The starting design is a nanobody modelled against a bacterial transcriptional regulator of the PadR family.

Target sequence: MLNKELVAASSTPLILSILAEGESYGYEIIQRISELSEEEISWSEGMLYPVLHRLEKEELVTSEWRLMDSGRKRKYYRLNKKGVSALQEEKHQWGIVNNTLNRLWKGSYA

Starting nanobody: EVQLVESGGGVVQPGGSLRLSCVASRITDSDFIMAWYRQTPGNQRDWLATITDDGVSLYADSVKGRFTVSRDNAKNTVYLQMNSLRPEDTALYYCRDLTTPYWGQGTLVTVSS

Residues are numbered sequentially along each chain, not by an antibody scheme. All structures and effects on binding here are computed, and however reasonable they look, none has been measured.

The binder's Asp31 in CDR1 and Asp53 and Asp54 in CDR2 form salt bridges with target Lys81. Along the same target helix, binder Ile33, Thr52 and Leu58 rest against Val84, with Leu58 also reaching Leu87 and Gln88. Framework residues Tyr37 and Trp47 meet target Glu21. In CDR3, Arg96 pairs with target Glu23, and Thr99 lies against target Arg78.

## Trial 1

What does p.Phe32Asp/p.Ile33Val/p.Thr52Asn do to the starting design?

Prediction: It ranks higher and becomes the best design so far. In CDR2, Asn52 keeps threonine's contacts with target Lys81 and Val84, and its amide adds hydrogen bonds to the Lys81 backbone and Ser85. In CDR1, Val33 retains isoleucine's contacts, while Asp32 grazes Lys81 where phenylalanine had no steady partner. Binder Thr50 also gains a hydrogen bond to the target Ala20 backbone, and binder Val56 settles against Val84 and Gln88. The new bonds plausibly help, but no single edit can take the credit.

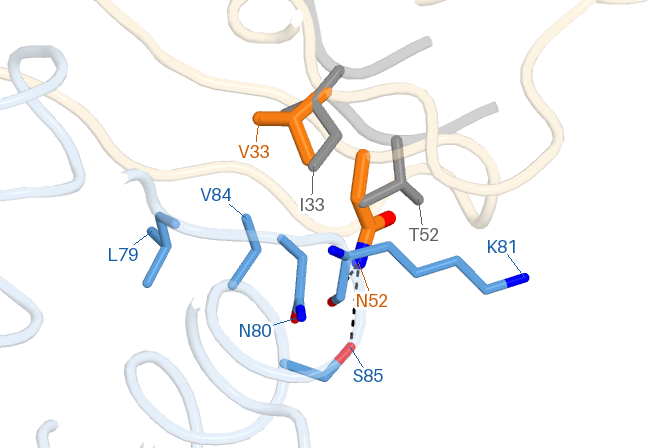
The p.Ile33Val/p.Thr52Asn edits near target Asn80, Lys81, Val84 and Ser85, with old side chains gray, new ones orange and target residues blue. These views use one predicted model apiece and draw its polar contacts as dashes; a bond that most other predictions lack is treated as absent in the text.

## Trial 2

How does p.Leu98Tyr in CDR3 fare?

Prediction: The edit is expected to be neutral and is not kept. Leucine only brushes target Leu19, Ala20 and Arg78. Tyrosine lies against Gly22 and hydrogen-bonds to the Ala20 and Gly22 backbones, but these bonds may merely repay the cost of displacing water.

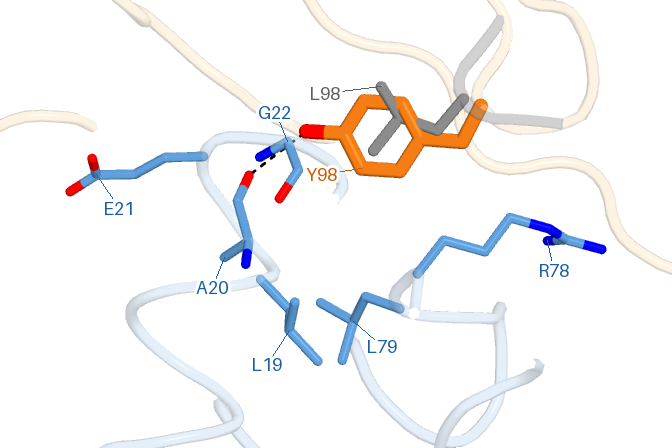
The p.Leu98Tyr edit near target Leu19, Ala20, Gly22 and Arg78.

## Trial 3

What follows from p.Leu58Gln in CDR2?

Prediction: The design ranks far lower, and the edit is dropped. Leucine sits against target Val84 and Leu87, whereas the glutamine variant cannot be placed reliably on the target. A polar amide probably suits this hydrophobic patch poorly.

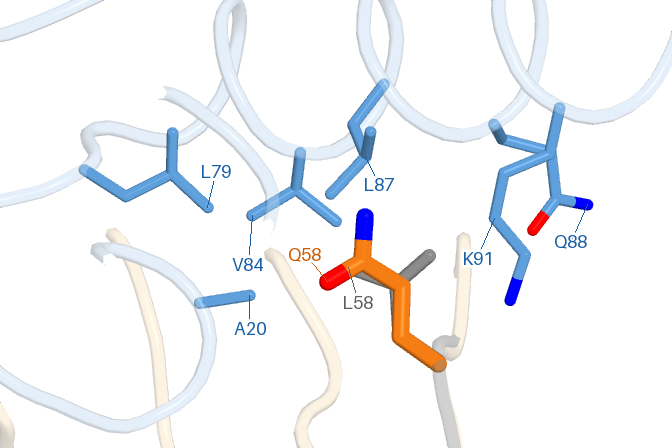
The p.Leu58Gln edit, overlaid on the earlier pose, near target Val84, Leu87 and Gln88.

## Trial 4

What is the effect of p.Asp31Tyr/p.Leu98His/p.Thr99Val in CDR1 and CDR3?

Prediction: The ranking hardly moves, so the best design so far stands. Tyr31 forfeits aspartate's salt bridge to target Arg78 and its contacts with Asn80 and Lys81. However, His98 hydrogen-bonds to the target Leu19 backbone and leans on Arg78, while Val99 keeps threonine's Arg78 contact and adds a backbone hydrogen bond to Arg66. Binder Asp32 also comes to rest against Lys81. Gains and losses may cancel.

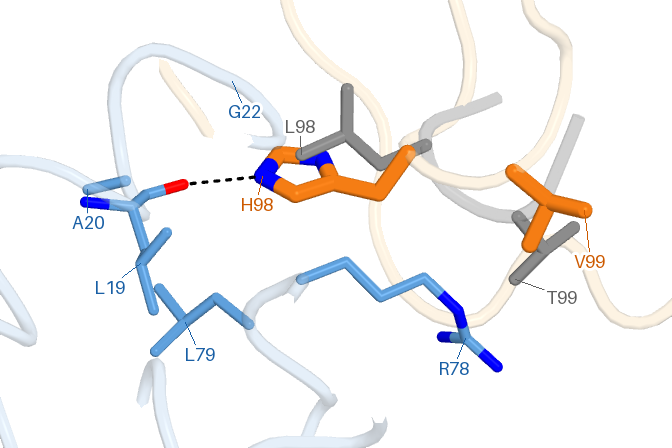
The p.Leu98His/p.Thr99Val edits near target Leu19, Ala20 and Arg78.

## Trial 5

Where does p.Ser30Pro/p.Leu58Tyr/p.Leu98Phe, spanning all three CDRs, rank?

Prediction: It ranks much lower and is discarded. No dependable binding pose emerges. Ser30 and Leu98 touched the target only lightly, so replacing Leu58 with a bulky ring at target Val84 and Leu87 is a likely cause, although proline could also distort CDR1.

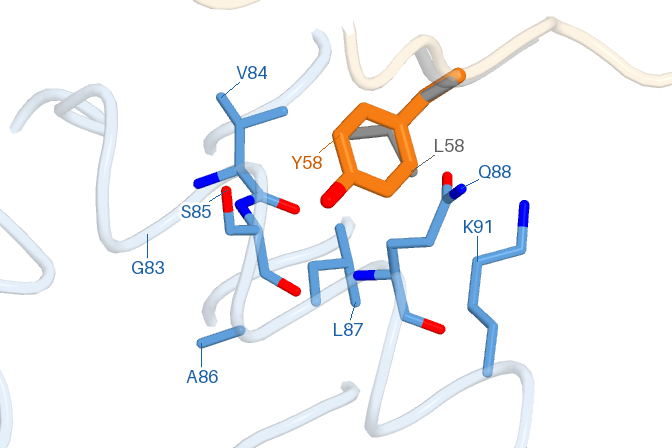
The p.Leu58Tyr edit, overlaid on the earlier pose, near target Val84, Leu87 and Gln88.

## Trial 6

What happens with p.Asn52Ala in CDR2?

Prediction: Predicted affinity decreases, and Asn52 stays. Alanine still touches target Lys81 and Val84, but its methyl group cannot hydrogen-bond to the Lys81 backbone or Ser85. Binder Val33 also loses contact with Lys81. This suggests that asparagine's polar bonds matter.

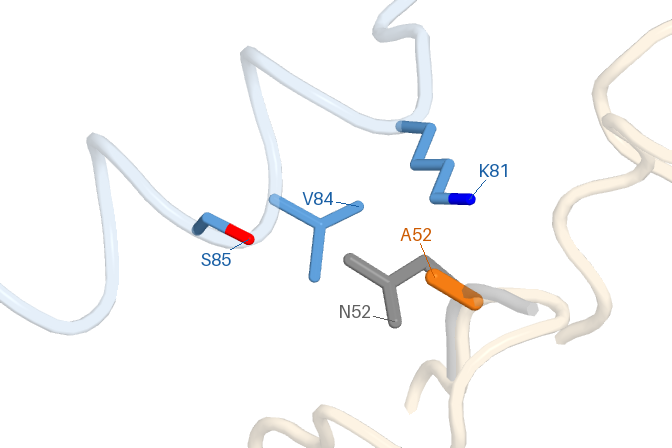
The p.Asn52Ala edit near target Lys81, Val84 and Ser85.

## Trial 7

What does p.Asp53Ser in CDR2 do?

Prediction: The edit is predicted to be beneficial and is carried forward in the best design so far. Serine only skims target Lys81, giving up aspartate's salt bridge, and binder Val33 loses its Lys81 contact too. These contacts do not explain the gain. With binder Asp31, Asp32 and Asp54 nearby, a small neutral residue may relieve crowding of negative charge.

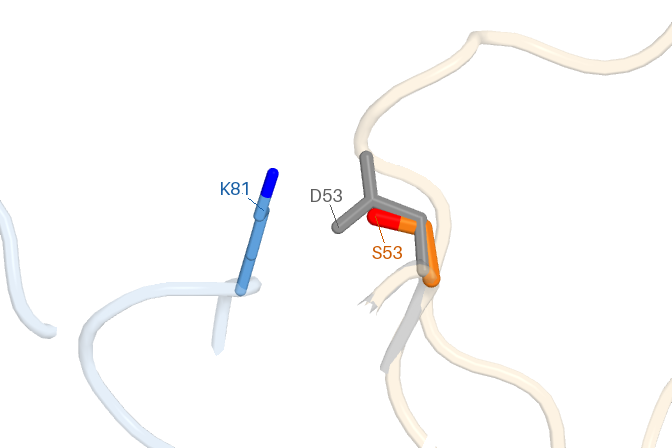
The p.Asp53Ser edit near target Lys81.

## Trial 8

How does CDR3 respond to p.Arg96Tyr/p.Leu98Phe/p.Thr99Pro?

Prediction: The combination is expected to hurt badly and is set aside. The variant has no trustworthy position on the target. Tyrosine cannot reproduce Arg96's salt bridge with target Glu23, phenylalanine adds bulk at a light contact, and proline could reshape the loop where Thr99 met target Arg78. Their shares cannot be separated.

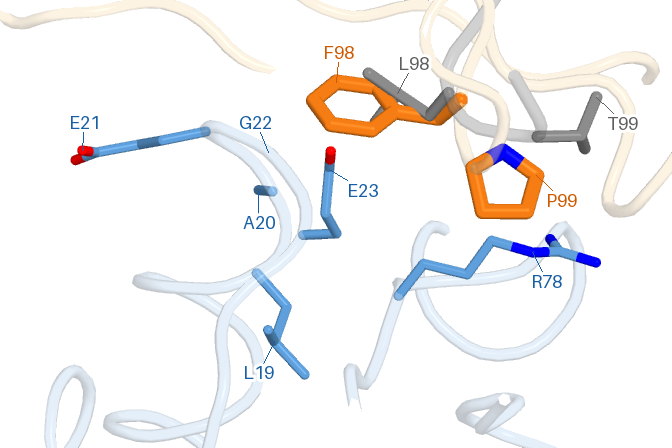
The p.Leu98Phe/p.Thr99Pro edits, overlaid on the earlier pose, near target Ala20, Glu23 and Arg78.

## Trial 9

What comes of p.Thr28Ser/p.Ser57Ala/p.Pro101Ser, one edit in each CDR?

Prediction: The set is predicted to be neutral and is not adopted. Binder positions 28 and 101 have no lasting target contact before or after. Ser57's backbone hydrogen bond to target Gln88 gives way to a faint touch from alanine, suggesting that this bond is not essential.

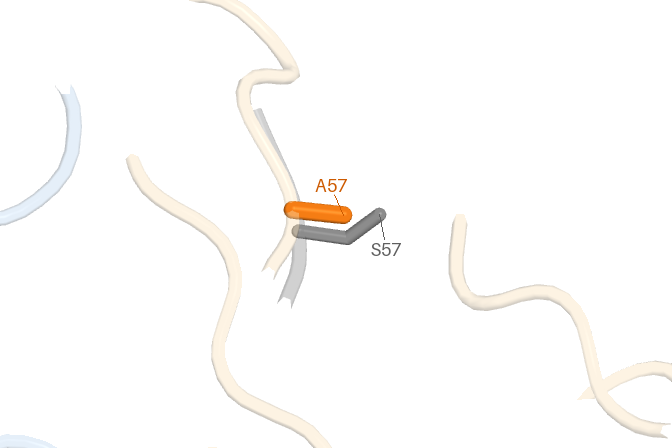
The p.Ser57Ala edit, with no target residue close enough to be drawn.

## Trial 10

How does p.Ser53Tyr/p.Leu58Tyr/p.Leu98Asp in CDR2 and CDR3 compare?

Prediction: It ranks far below the best design so far, which stays. No reliable pose is found. Tyrosine again replaces Leu58 at target Val84, Leu87 and Gln88, making that edit a suspect. Still, a large ring replacing Ser53 beside Lys81, or a charge replacing Leu98 near Leu19 and Ala20, could contribute.

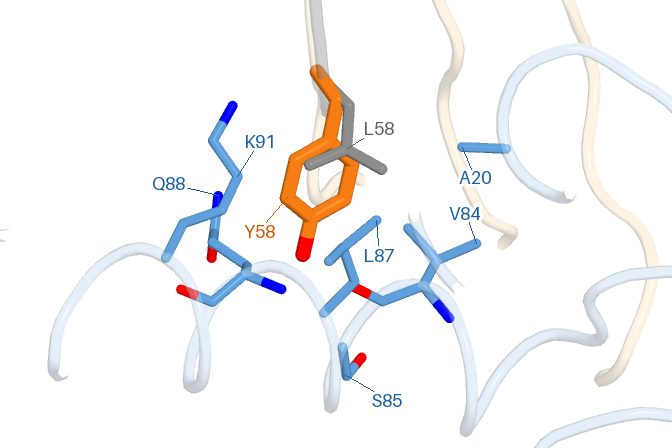
The p.Leu58Tyr edit, overlaid on the earlier pose, near target Val84, Leu87 and Gln88.

## Trial 11

What is expected of p.Asp31Asn in CDR1?

Prediction: The edit is predicted to be deleterious, so Asp31 remains. Aspartate lies against target Lys81 and forms a salt bridge with it. Asparagine, similar in size but uncharged, holds no steady contact. Charge therefore seems useful here, and the other edits in trial 4 may have masked its loss.

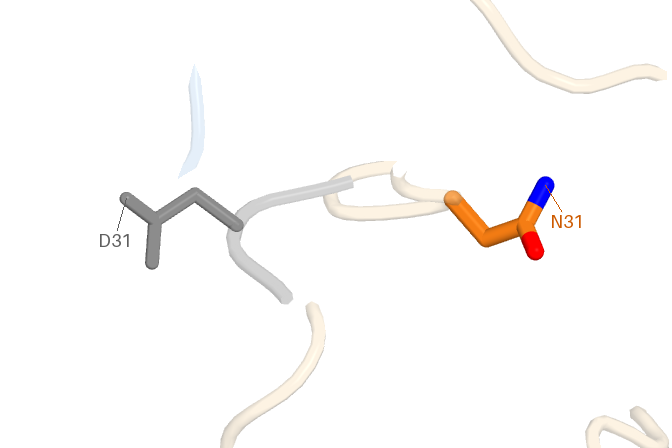
The p.Asp31Asn edit, with the old binder overlaid on the new pose and no target residue close enough to be drawn.

## Trial 12

What does p.Ser53Gln in CDR2 bring?

Prediction: This variant ranks lower, and serine is retained. Serine's light touch on target Lys81 disappears, and glutamine finds no stable partner. Removing the charge is apparently not the whole story at this position, and small size may count too.

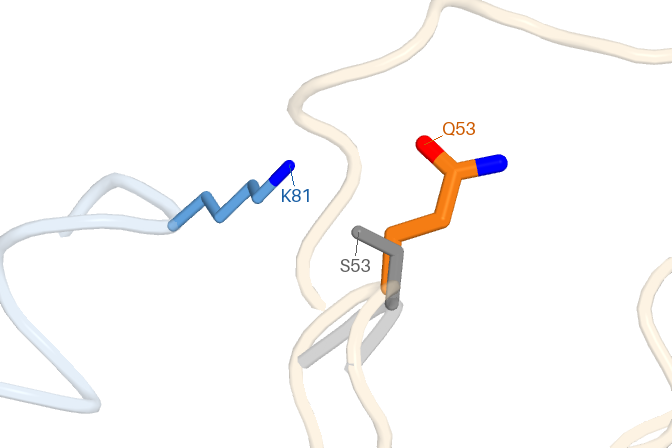
The p.Ser53Gln edit near target Lys81.

## Trial 13

How does p.Asn52Ser in CDR2 turn out?

Prediction: The edit is expected to hurt and is not kept. Like alanine, serine stays against target Lys81 and Val84 but lacks the hydrogen bonds to the Lys81 backbone and Ser85. Binder Asp54 also loses its salt bridge with Lys81. The hydroxyl is probably too short a substitute for asparagine's amide.

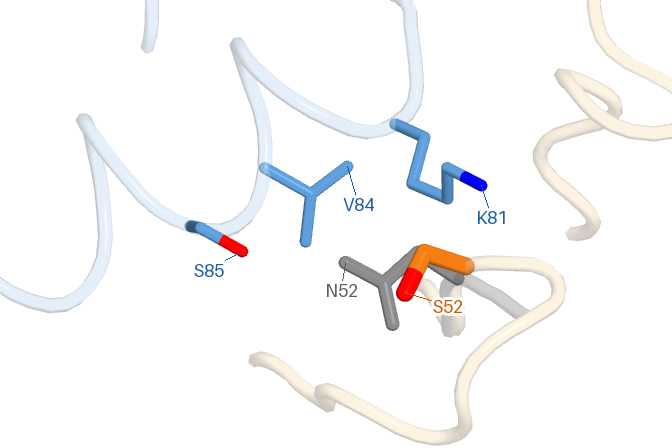
The p.Asn52Ser edit near target Lys81, Val84 and Ser85.

## Trial 14

What changes with p.Leu58Met in CDR2?

Prediction: Predicted affinity decreases, and Leu58 stays. Leucine spans target Val84, Leu87 and Gln88, while methionine keeps only Leu87. Both are hydrophobic, so leucine's branched shape seems to fit better than a flexible, unbranched chain.

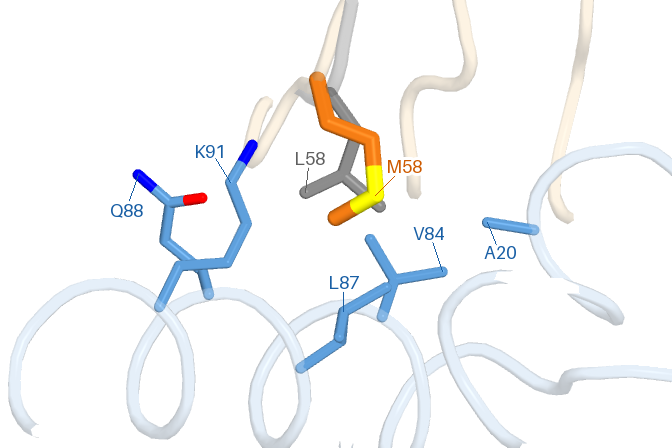
The p.Leu58Met edit near target Val84, Leu87 and Gln88.

## Trial 15

And what of p.Leu58Phe at the same site?

Prediction: The edit is predicted to be strongly deleterious and is dropped. Leucine's fit against target Val84, Leu87 and Gln88 gives way to an uncertain pose. A rigid ring is probably too bulky here, which also fits both designs containing Tyr58.

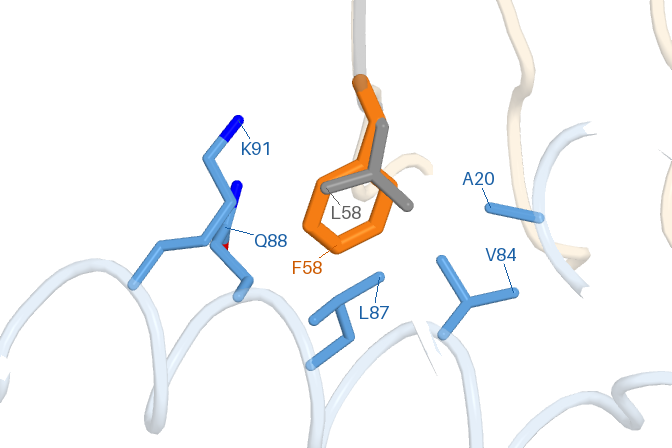
The p.Leu58Phe edit, overlaid on the earlier pose, near target Val84, Leu87 and Gln88.

## Trial 16

Where does p.Leu98Ile in CDR3 leave the design?

Prediction: It ranks lower, so leucine is kept. Glancing contacts with target Leu19, Ala20 and Arg78 become equally faint ones with Leu19, Glu23 and Leu79, which does not explain the drop. Branching next to the backbone may suit this loop less well.

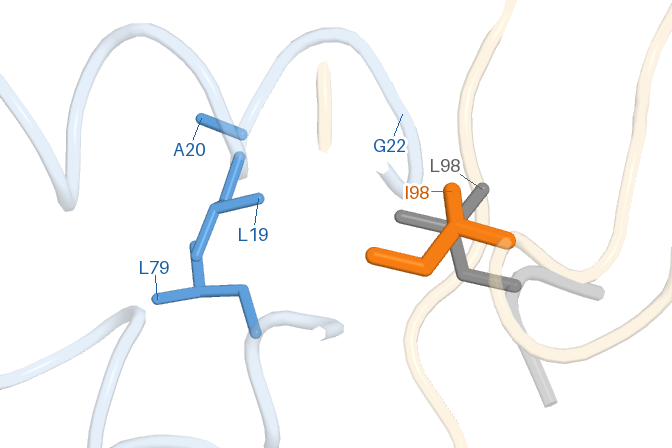
The p.Leu98Ile edit near target Leu19, Ala20 and Leu79.

## What the target wants

The best design overall comes from trial 7 and carries p.Phe32Asp/p.Ile33Val/p.Thr52Asn/p.Asp53Ser. It ranks far higher than the start, with moderate confidence in its predicted interface.

Final nanobody: EVQLVESGGGVVQPGGSLRLSCVASRITDSDDVMAWYRQTPGNQRDWLATINSDGVSLYADSVKGRFTVSRDNAKNTVYLQMNSLRPEDTALYYCRDLTTPYWGQGTLVTVSS

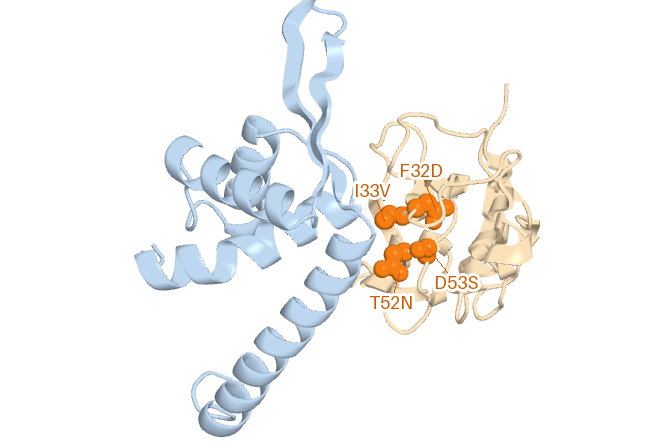
The final complex, with the target pale blue, the binder pale orange and side chains that differ from the start as orange spheres.

The predictions favor a binder that grips the target helix from Lys81 to Gln88. Binder position 58 does best with leucine against Val84, Leu87 and Gln88, and position 52 with asparagine bonding to the Lys81 backbone and Ser85. Aspartate is preferred at position 31, pairing with Lys81 alongside Asp54, while position 53 does best with a small, neutral serine.

Binder Val33 and Val56 add hydrophobic contact with Val84. Tyr37, Trp47 and Thr50 hold target Ala20 and Glu21, Arg96 pairs with Glu23, and Thr99 meets Arg78, though none of these positions was edited alone.

The predictions argue against polar, aromatic or unbranched replacements for Leu58, shortening Asn52, removing Asp31's charge, and placing glutamine at 53 or isoleucine at 98. Extra hydrogen bonds from position 98 bring no predicted gain.